User: The target is a bacteriocin immunity protein from Lactiplantibacillus: MFLKSKRPAILNQVGDLVQNSTISPAERQLLLAAQKGLASGHYDEQVAQQLKRQLSVLAMNRHLTPAMTSFFIELSRQYLGYGQRGMVSLW

The starting nanobody, numbered sequentially, is: QVQLQESGGGLVQAGGSLRLSCKASGIILRRVTTTWYRQAPGKERELVALIDADGITLTVDSVKGRFTISRDNVQNTVYLEMNNLKPEDTAVYYCNAFDGRRNAEYWGQGTQVTVSS

Modelled complex:
């Protein structure tokens, strides 16, 4: 079951992290894209999955800041996912 | 009765390689986030790498390019491939599994990795 009108607390932190002066420009761009997806009504699990994939790629090629590393860990604990099925599968 | 059993640790010279295994029973690792932590003497336990249920990974900067986390769903085992080992990698390495649906966390007993100069 997913609640489109009620965001998990972890995704509410995107707004706060966008304003965090310690994150990199590349990290801020990914957060802004996630924020836009949430505002456009995309499913939270899709937004979280996309953000995790993008941050994973960024971490391989560049450096994640401590704030974003902590956030990634929390996303991975809160949004376990079942691949592409989490949004359309009955659970 | 969830059990996580680490193996593959040992003594290795700097520049060498080891592959750690975390074999699980009572929990399906494909459905949870699995994390490797390590703890050196006198230091706090620290994250090394994680792999989520979808296979998305994160590896911390200190081991990036040298360590790779992976999962074998048939063997229900998560691996940490460690290459170009350095004395500062010496620690007890712990496997952690977190099941977010049950809000349940499990730890292995750890495996010692010792890197001599």
């Amino acid at each position: 079951m997913f609640l489109k009108s009620k965001r998990p607390a972890i995704l509410n932190q995107v707004g706060d992290l966008v304003q965090n002066s310690t994150i990199s420009p590349a990290e801020r761009q990914l957060l802004l894209a996630a924020q836009k997806g949430l505002a456009s009504g995309h499913y939270d699990e899709q937004v979280a999955q996309q953000l995790k994939r993008q941050l994973s790629v960024l971490a391989m090629n560049r450096h994640l800041t401590p704030a974003m590393t902590s956030f990634f860990i929390e996303l991975s604990r809160q949004y376990l996912g079942y691949g592409q099925r989490g949004m359309v599968s009955l659970w | 009765q969830v059990q996580l059993q680490e193996s593959g640790g040992g003594l290795v010279q700097a520049g060498g390689s080891l592959r750690l295994s975390c074999k699980a029973s009572g929990i399906i690792l494909r459905r949870v986030t699995t994390t490797w932590y390590r703890q050196a003497p006198g230091k706090e336990r620290e994250l090394v790498a994680l792999i989520d249920a979808d296979g998305i990974t994160l590896t911390v900067d200190s081991v990036k390019g040298r360590f790779t986390i992976s999962r074998d769903n048939v063997q229900n085992t998560v691996y940490l491939e460690m290459n170009n080992l350095k004395p500062e990698d010496t620690a007890v390495y712990y496997c952690n599994a977190f099941d977010g649906r049950r809000n349940a966390e499990y730890w292995g007993q750890g495996t010692q990795v010792t890197v001599s100069s």

Model: Every structure and outcome here is a computed view of the interface, not a laboratory measurement.

User: The first design swaps Thr57 to Ile in CDR2 and Gly100 to Lys in CDR3. Thr57's backbone hydrogen-bonds to target Ser56, while Gly100 grazes target Arg77 and Leu80. What happens?

Model: It ranks better and becomes the parent sequence. Ile57 keeps the backbone bond, Lys100 rests against target Gln78, and binder Asn96 gains a hydrogen bond to target Arg77. Lysine's reach may help, though neither swap is tested alone.

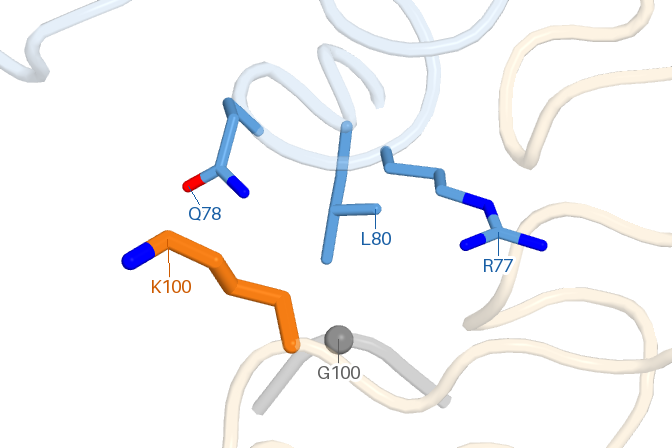
Gly100 to Lys, old in gray and new in orange, with target Arg77, Gln78 and Leu80 in blue. In every panel, a dashed line is a polar contact in that particular model; a bond that most other predictions lack is treated as absent in the text.

User: What about Val32 to Ile in CDR1, with Ile57 to Leu? Val32 brushes target Leu80, and Ile57 bonds to target Ser56.

Model: Predicted affinity is about level, so the parent sequence stays. Ile32 finds no lasting contact, and Leu57 keeps the bond, which needs only its backbone.

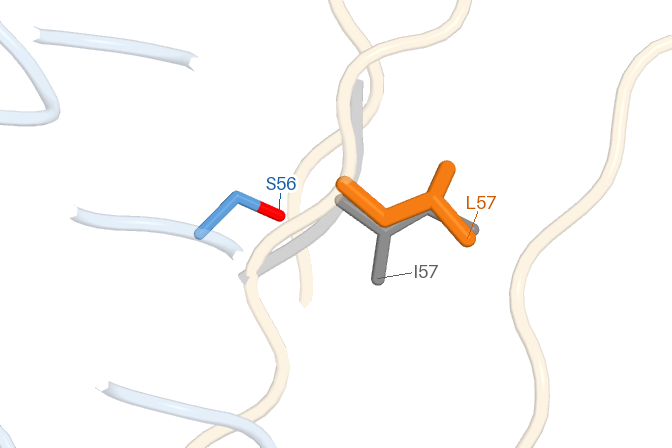
Ile57 to Leu beside target Ser56.

User: And Thr33 to Val with Phe98 to Tyr? In CDR1, Thr33 touches target Ser76 and hydrogen-bonds to its backbone; in CDR3, Phe98 lies against target Arg77.

Model: The pair is predicted to boost binding and is carried forward. Val33 still meets target Ser76, suggesting the hydrogen bond is dispensable, and Tyr98 keeps a ring against target Arg77. Binder Arg30 also gains contact with target Tyr82. Either swap could be responsible.

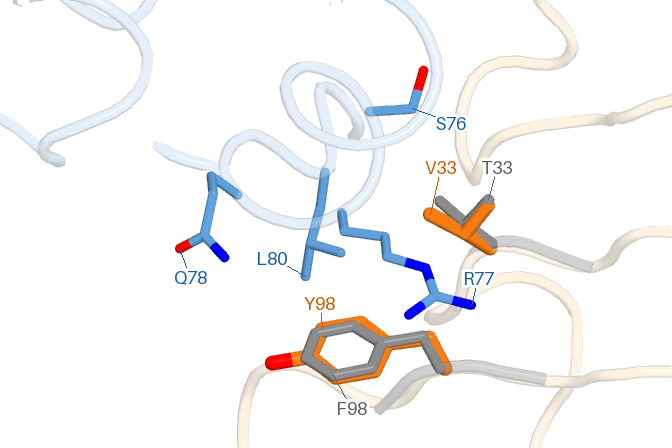
Thr33 to Val and Phe98 to Tyr near target Ser76 and Arg77.

User: How does Asp52 to Glu fare with Ile57 to Leu? Asp52, in CDR2, forms a salt bridge with target Lys52, and Ile57 bonds to target Ser56.

Model: It scores far below the parent sequence. Both interactions survive and Glu52 adds a hydrogen bond to target Ser76, though binder Arg30 leaves target Tyr82. These contacts do not explain so large a drop.

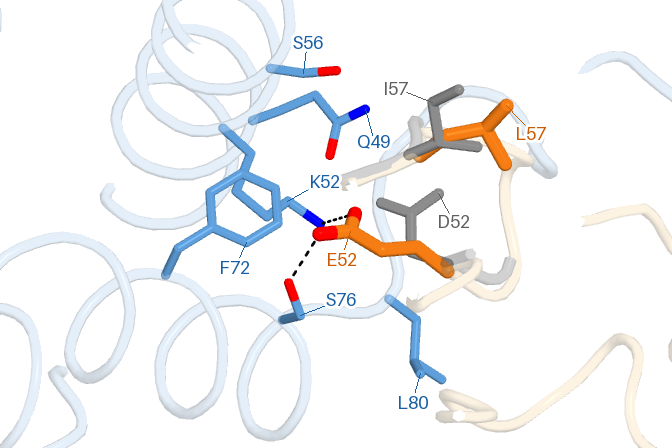
Asp52 to Glu and Ile57 to Leu near target Lys52, Ser56 and Ser76.

User: Consider Arg31 to Ile in CDR1 and Leu50 to Asn in CDR2. Arg31 skims target Leu80, while Leu50 sits against target Ile73 and Ser76.

Model: The design ranks about the same and is not kept. Asn50 holds only target Ile73, while binder Ile31 and Arg101 reach target Trp91, so gains and losses may cancel.

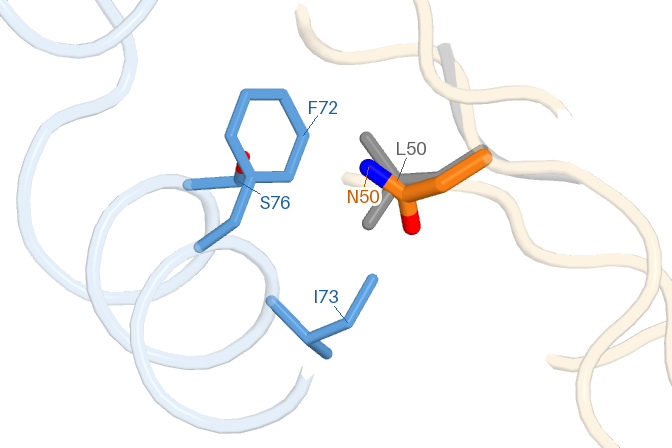
Leu50 to Asn beside target Phe72, Ile73 and Ser76.

User: What of Val33 to Met with Asp54 to Val? Val33 touches target Ser76. Asp54, in CDR2, lies against target Gly81 and Tyr82, hydrogen-bonding to the latter's backbone and to target Gln49.

Model: Predicted affinity decreases. Met33 reaches target Arg77, which loses its bond to binder Asn96. Val54 keeps the packing, but its nonpolar side chain cannot make either hydrogen bond, a plausible part of the cost.

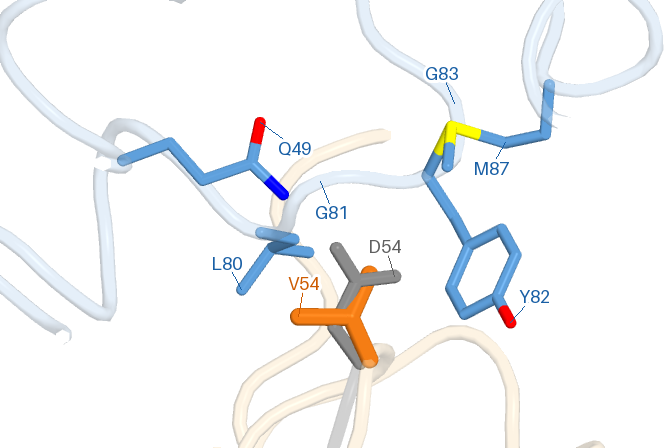
Asp54 to Val among target Gln49, Gly81 and Tyr82.

User: Suppose the swaps are Leu50 to Tyr and Tyr98 to Asp. Leu50 contacts target Ile73 and Ser76, and Tyr98 leans on target Arg77.

Model: This is a far poorer predicted binder. It has no reliable placement on the target, so contacts cannot be read. Crowding at binder position 50 or losing the ring at 98 might be responsible.

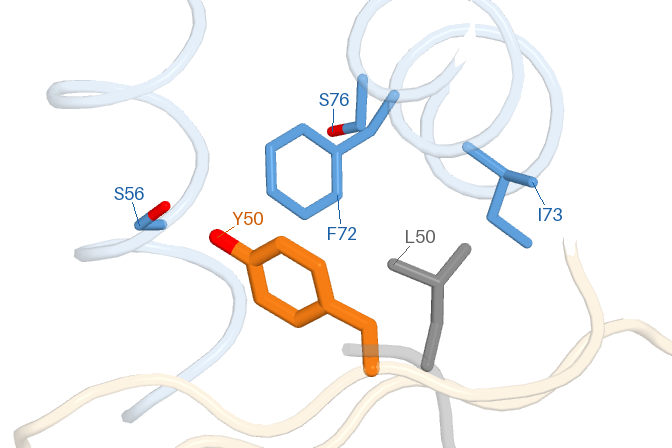
Leu50 to Tyr with target Phe72, Ile73 and Ser76.

User: How about Arg31 to Ser and Asp52 to Ala? Arg31 hardly reaches target Leu80, while Asp52 pairs with target Lys52.

Model: It scores about level, leaving the parent sequence in place. Ser31 and Ala52 make only glancing contact, but binder Asp54 takes over the salt bridge to target Lys52, which may cushion the loss.

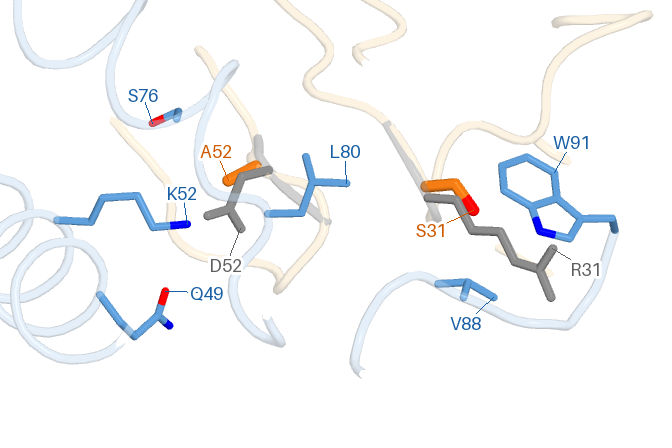
Arg31 to Ser and Asp52 to Ala near target Lys52, Ser76 and Leu80.

User: And Leu50 to Phe with Leu58 to Met, both in CDR2? Leu50 meets target Ile73 and Ser76; Leu58 meets target Leu64 and Phe72.

Model: The design ranks worse. Phe50 adds contact with target Phe72, while Met58 loses target Leu64. Shape may matter more than bulk on this hydrophobic patch.

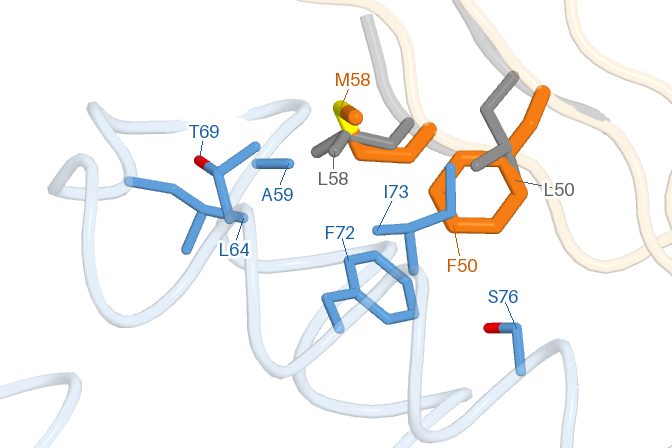
Leu50 to Phe and Leu58 to Met by target Leu64, Phe72 and Ile73.

User: What follows from Ala53 to Met in CDR2, with Lys100 to Ser? Ala53 grazes target Leu80 and Tyr82, and Lys100 lies along target Gln78 and Leu80.

Model: The pair is predicted to diminish binding. Met53 settles against target Leu80 and Gln84, but Ser100 scarcely reaches the target. Losing lysine's long side chain may outweigh the added packing.

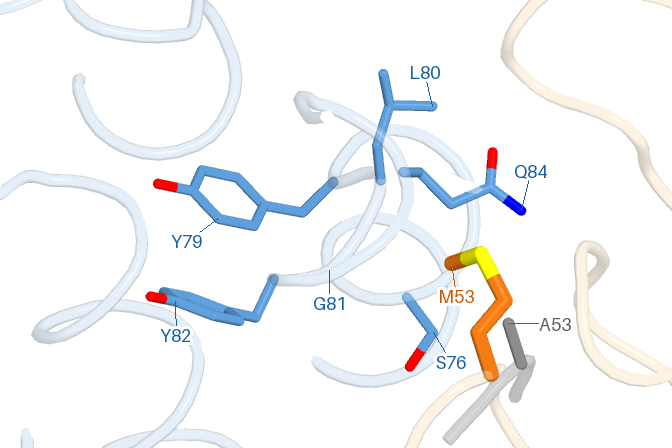
Ala53 to Met near target Leu80, Tyr82 and Gln84.

User: Take Val33 to Leu with Asp54 to Glu. Val33 touches target Ser76, and Asp54 contacts target Gln49, Gly81 and Tyr82.

Model: Predicted affinity increases, making this the parent sequence. Leu33 spans target Ser76 and Arg77. Glu54 gives up target Tyr82 but forms a salt bridge with target Arg53, and binder Ala53 bonds backbone to backbone with target Leu80. Either the packing or the charge pairing could contribute.

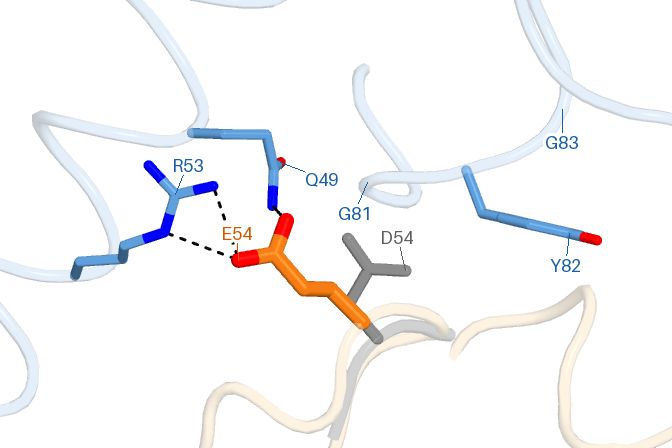
Asp54 to Glu with target Gln49, Arg53 and Gly81.

User: What about Arg31 to Gln and Leu58 to His? Arg31 brushes target Leu80 and Val88, while Leu58 rests on target Phe72.

Model: It ranks far worse. Gln31 reaches target Tyr82, and His58 still meets target Phe72. Polar histidine may suit that hydrophobic spot poorly, though the contacts show no clear cause.

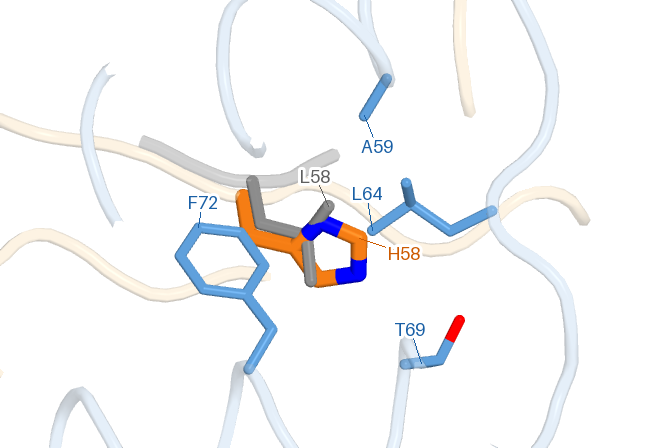
Leu58 to His beside target Leu64 and Phe72.

User: And Arg31 to Met with Tyr98 to Gln? Arg31 skims target Leu80 and Val88, and Tyr98 lies against target Arg77.

Model: This scores below the parent sequence. Met31 touches target Tyr82 and Gln98 stays on target Arg77, but that arginine loses its salt bridge to binder Glu105. An aromatic ring may help hold it in position.

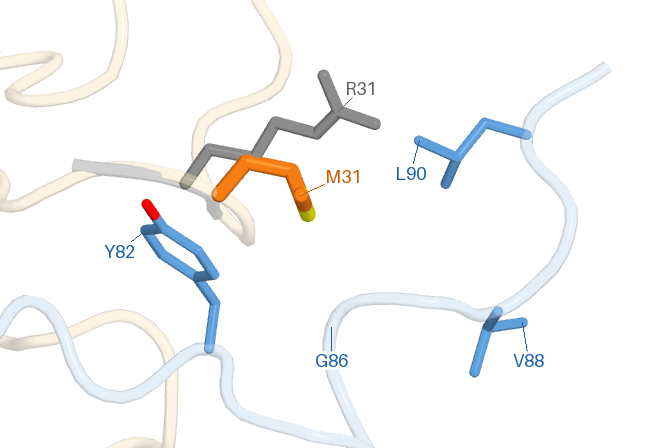
Arg31 to Met near target Tyr82 and Val88.

User: How do Leu50 to Glu and Tyr98 to Val fare? The old residues contact target Ile73 and Arg77, respectively.

Model: Predicted affinity decreases sharply. The nanobody docks differently, with Glu50 and Val98 only grazing the surface around target Arg53. A charge facing the hydrophobic patch and the missing ring may both disfavor the earlier placement.

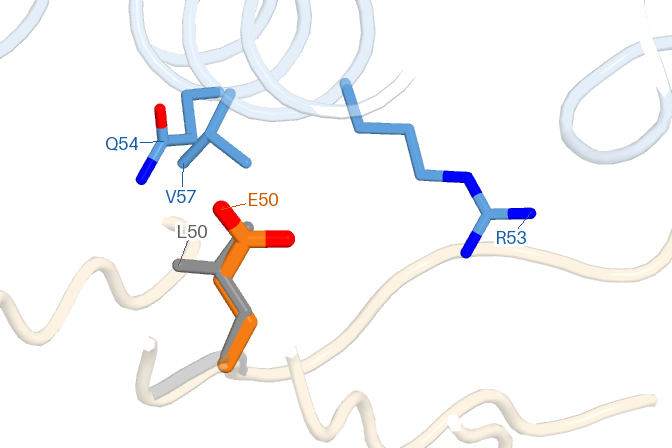
Leu50 to Glu, with the old binder overlaid on the new pose, near target Arg53, Gln54 and Val57.

User: Consider Arg31 to Lys and Leu33 to Met. Arg31 lightly touches target Leu80 and Val88; Leu33 sits on target Ser76 and Arg77.

Model: It is a poorer predicted binder. Lys31 stays peripheral and Met33 keeps the same partners, so the contacts leave this unexplained.

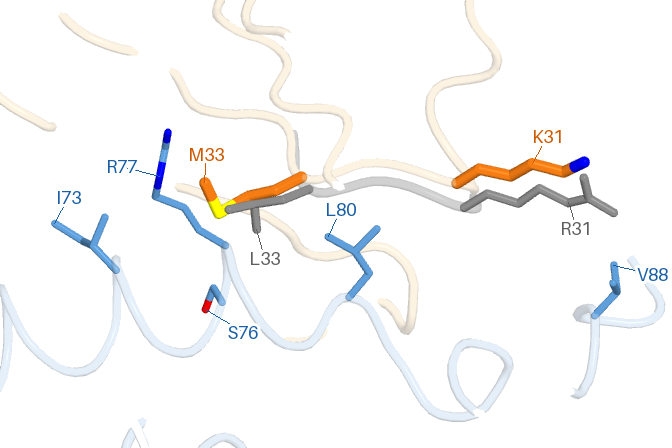
Leu33 to Met and Arg31 to Lys near target Ser76, Arg77 and Leu80.

User: What of Glu54 to Asp with Ile57 to Thr? Glu54 contacts target Gln49, Arg53 and Gly81, and Ile57 bonds to target Ser56.

Model: The design ranks about the same, so the parent sequence stands. Thr57 keeps its bond, and Asp54 trades the salt bridge for hydrogen bonds to the backbone of target Tyr82 and Gly83. This hints that binder Leu33 and Lys100 matter more in the earlier gains.

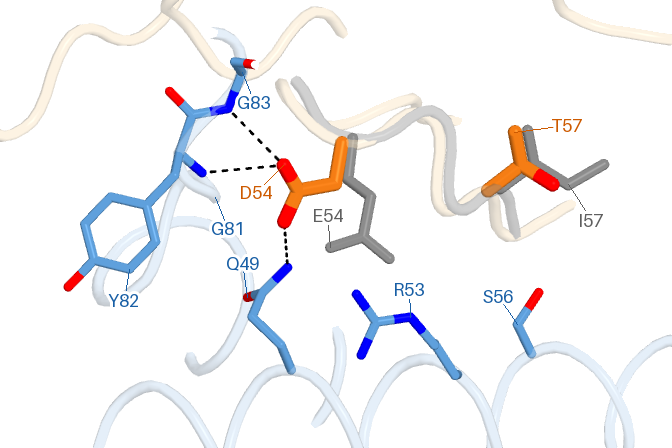
Glu54 to Asp and Ile57 to Thr near target Gln49, Arg53 and Ser56.

User: Which design is best overall?

Model: The one carrying Thr33 to Leu, Asp54 to Glu, Thr57 to Ile, Phe98 to Tyr and Gly100 to Lys ranks far better than the start, with a confidently predicted interface: QVQLQESGGGLVQAGGSLRLSCKASGIILRRVLTTWYRQAPGKERELVALIDAEGIILTVDSVKGRFTISRDNVQNTVYLEMNNLKPEDTAVYYCNAYDKRRNAEYWGQGTQVTVSS

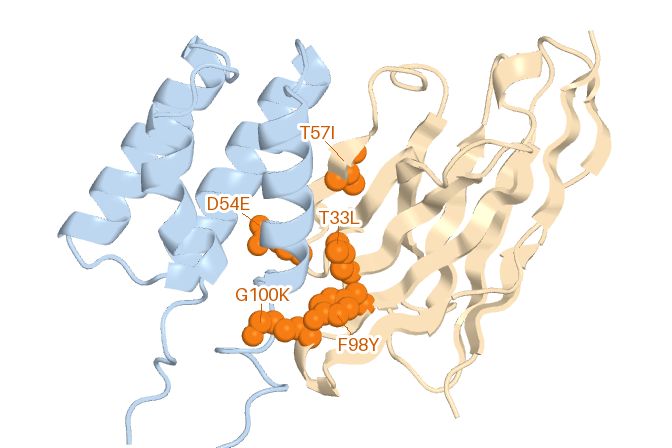
The final complex, target pale blue and binder pale orange, with changed side chains as orange spheres.

User: What does this target want from a binder?

Model: With swaps made in pairs, each preference is an inference. The predictions favor leucines at binder positions 50 and 58, against target Ile73 and Phe72, and acidic side chains at binder 52 and 54, facing target Gln49, Lys52 and Arg53. Binder 57 bonds through its backbone and tolerates some variety.

Around target Ser76 to Leu80, they favor binder Leu33, an aromatic ring at 98, a long Lys100 and the Glu105 salt bridge. Framework Leu47 and Lys64 also contact the target but go untested.

Designs rank worse with aromatics or a negative charge at binder 50, glutamate at 52, valine at 54, histidine at 58, methionine at 33, 53 or 58, or no ring at 98, so the predictions favor avoiding those.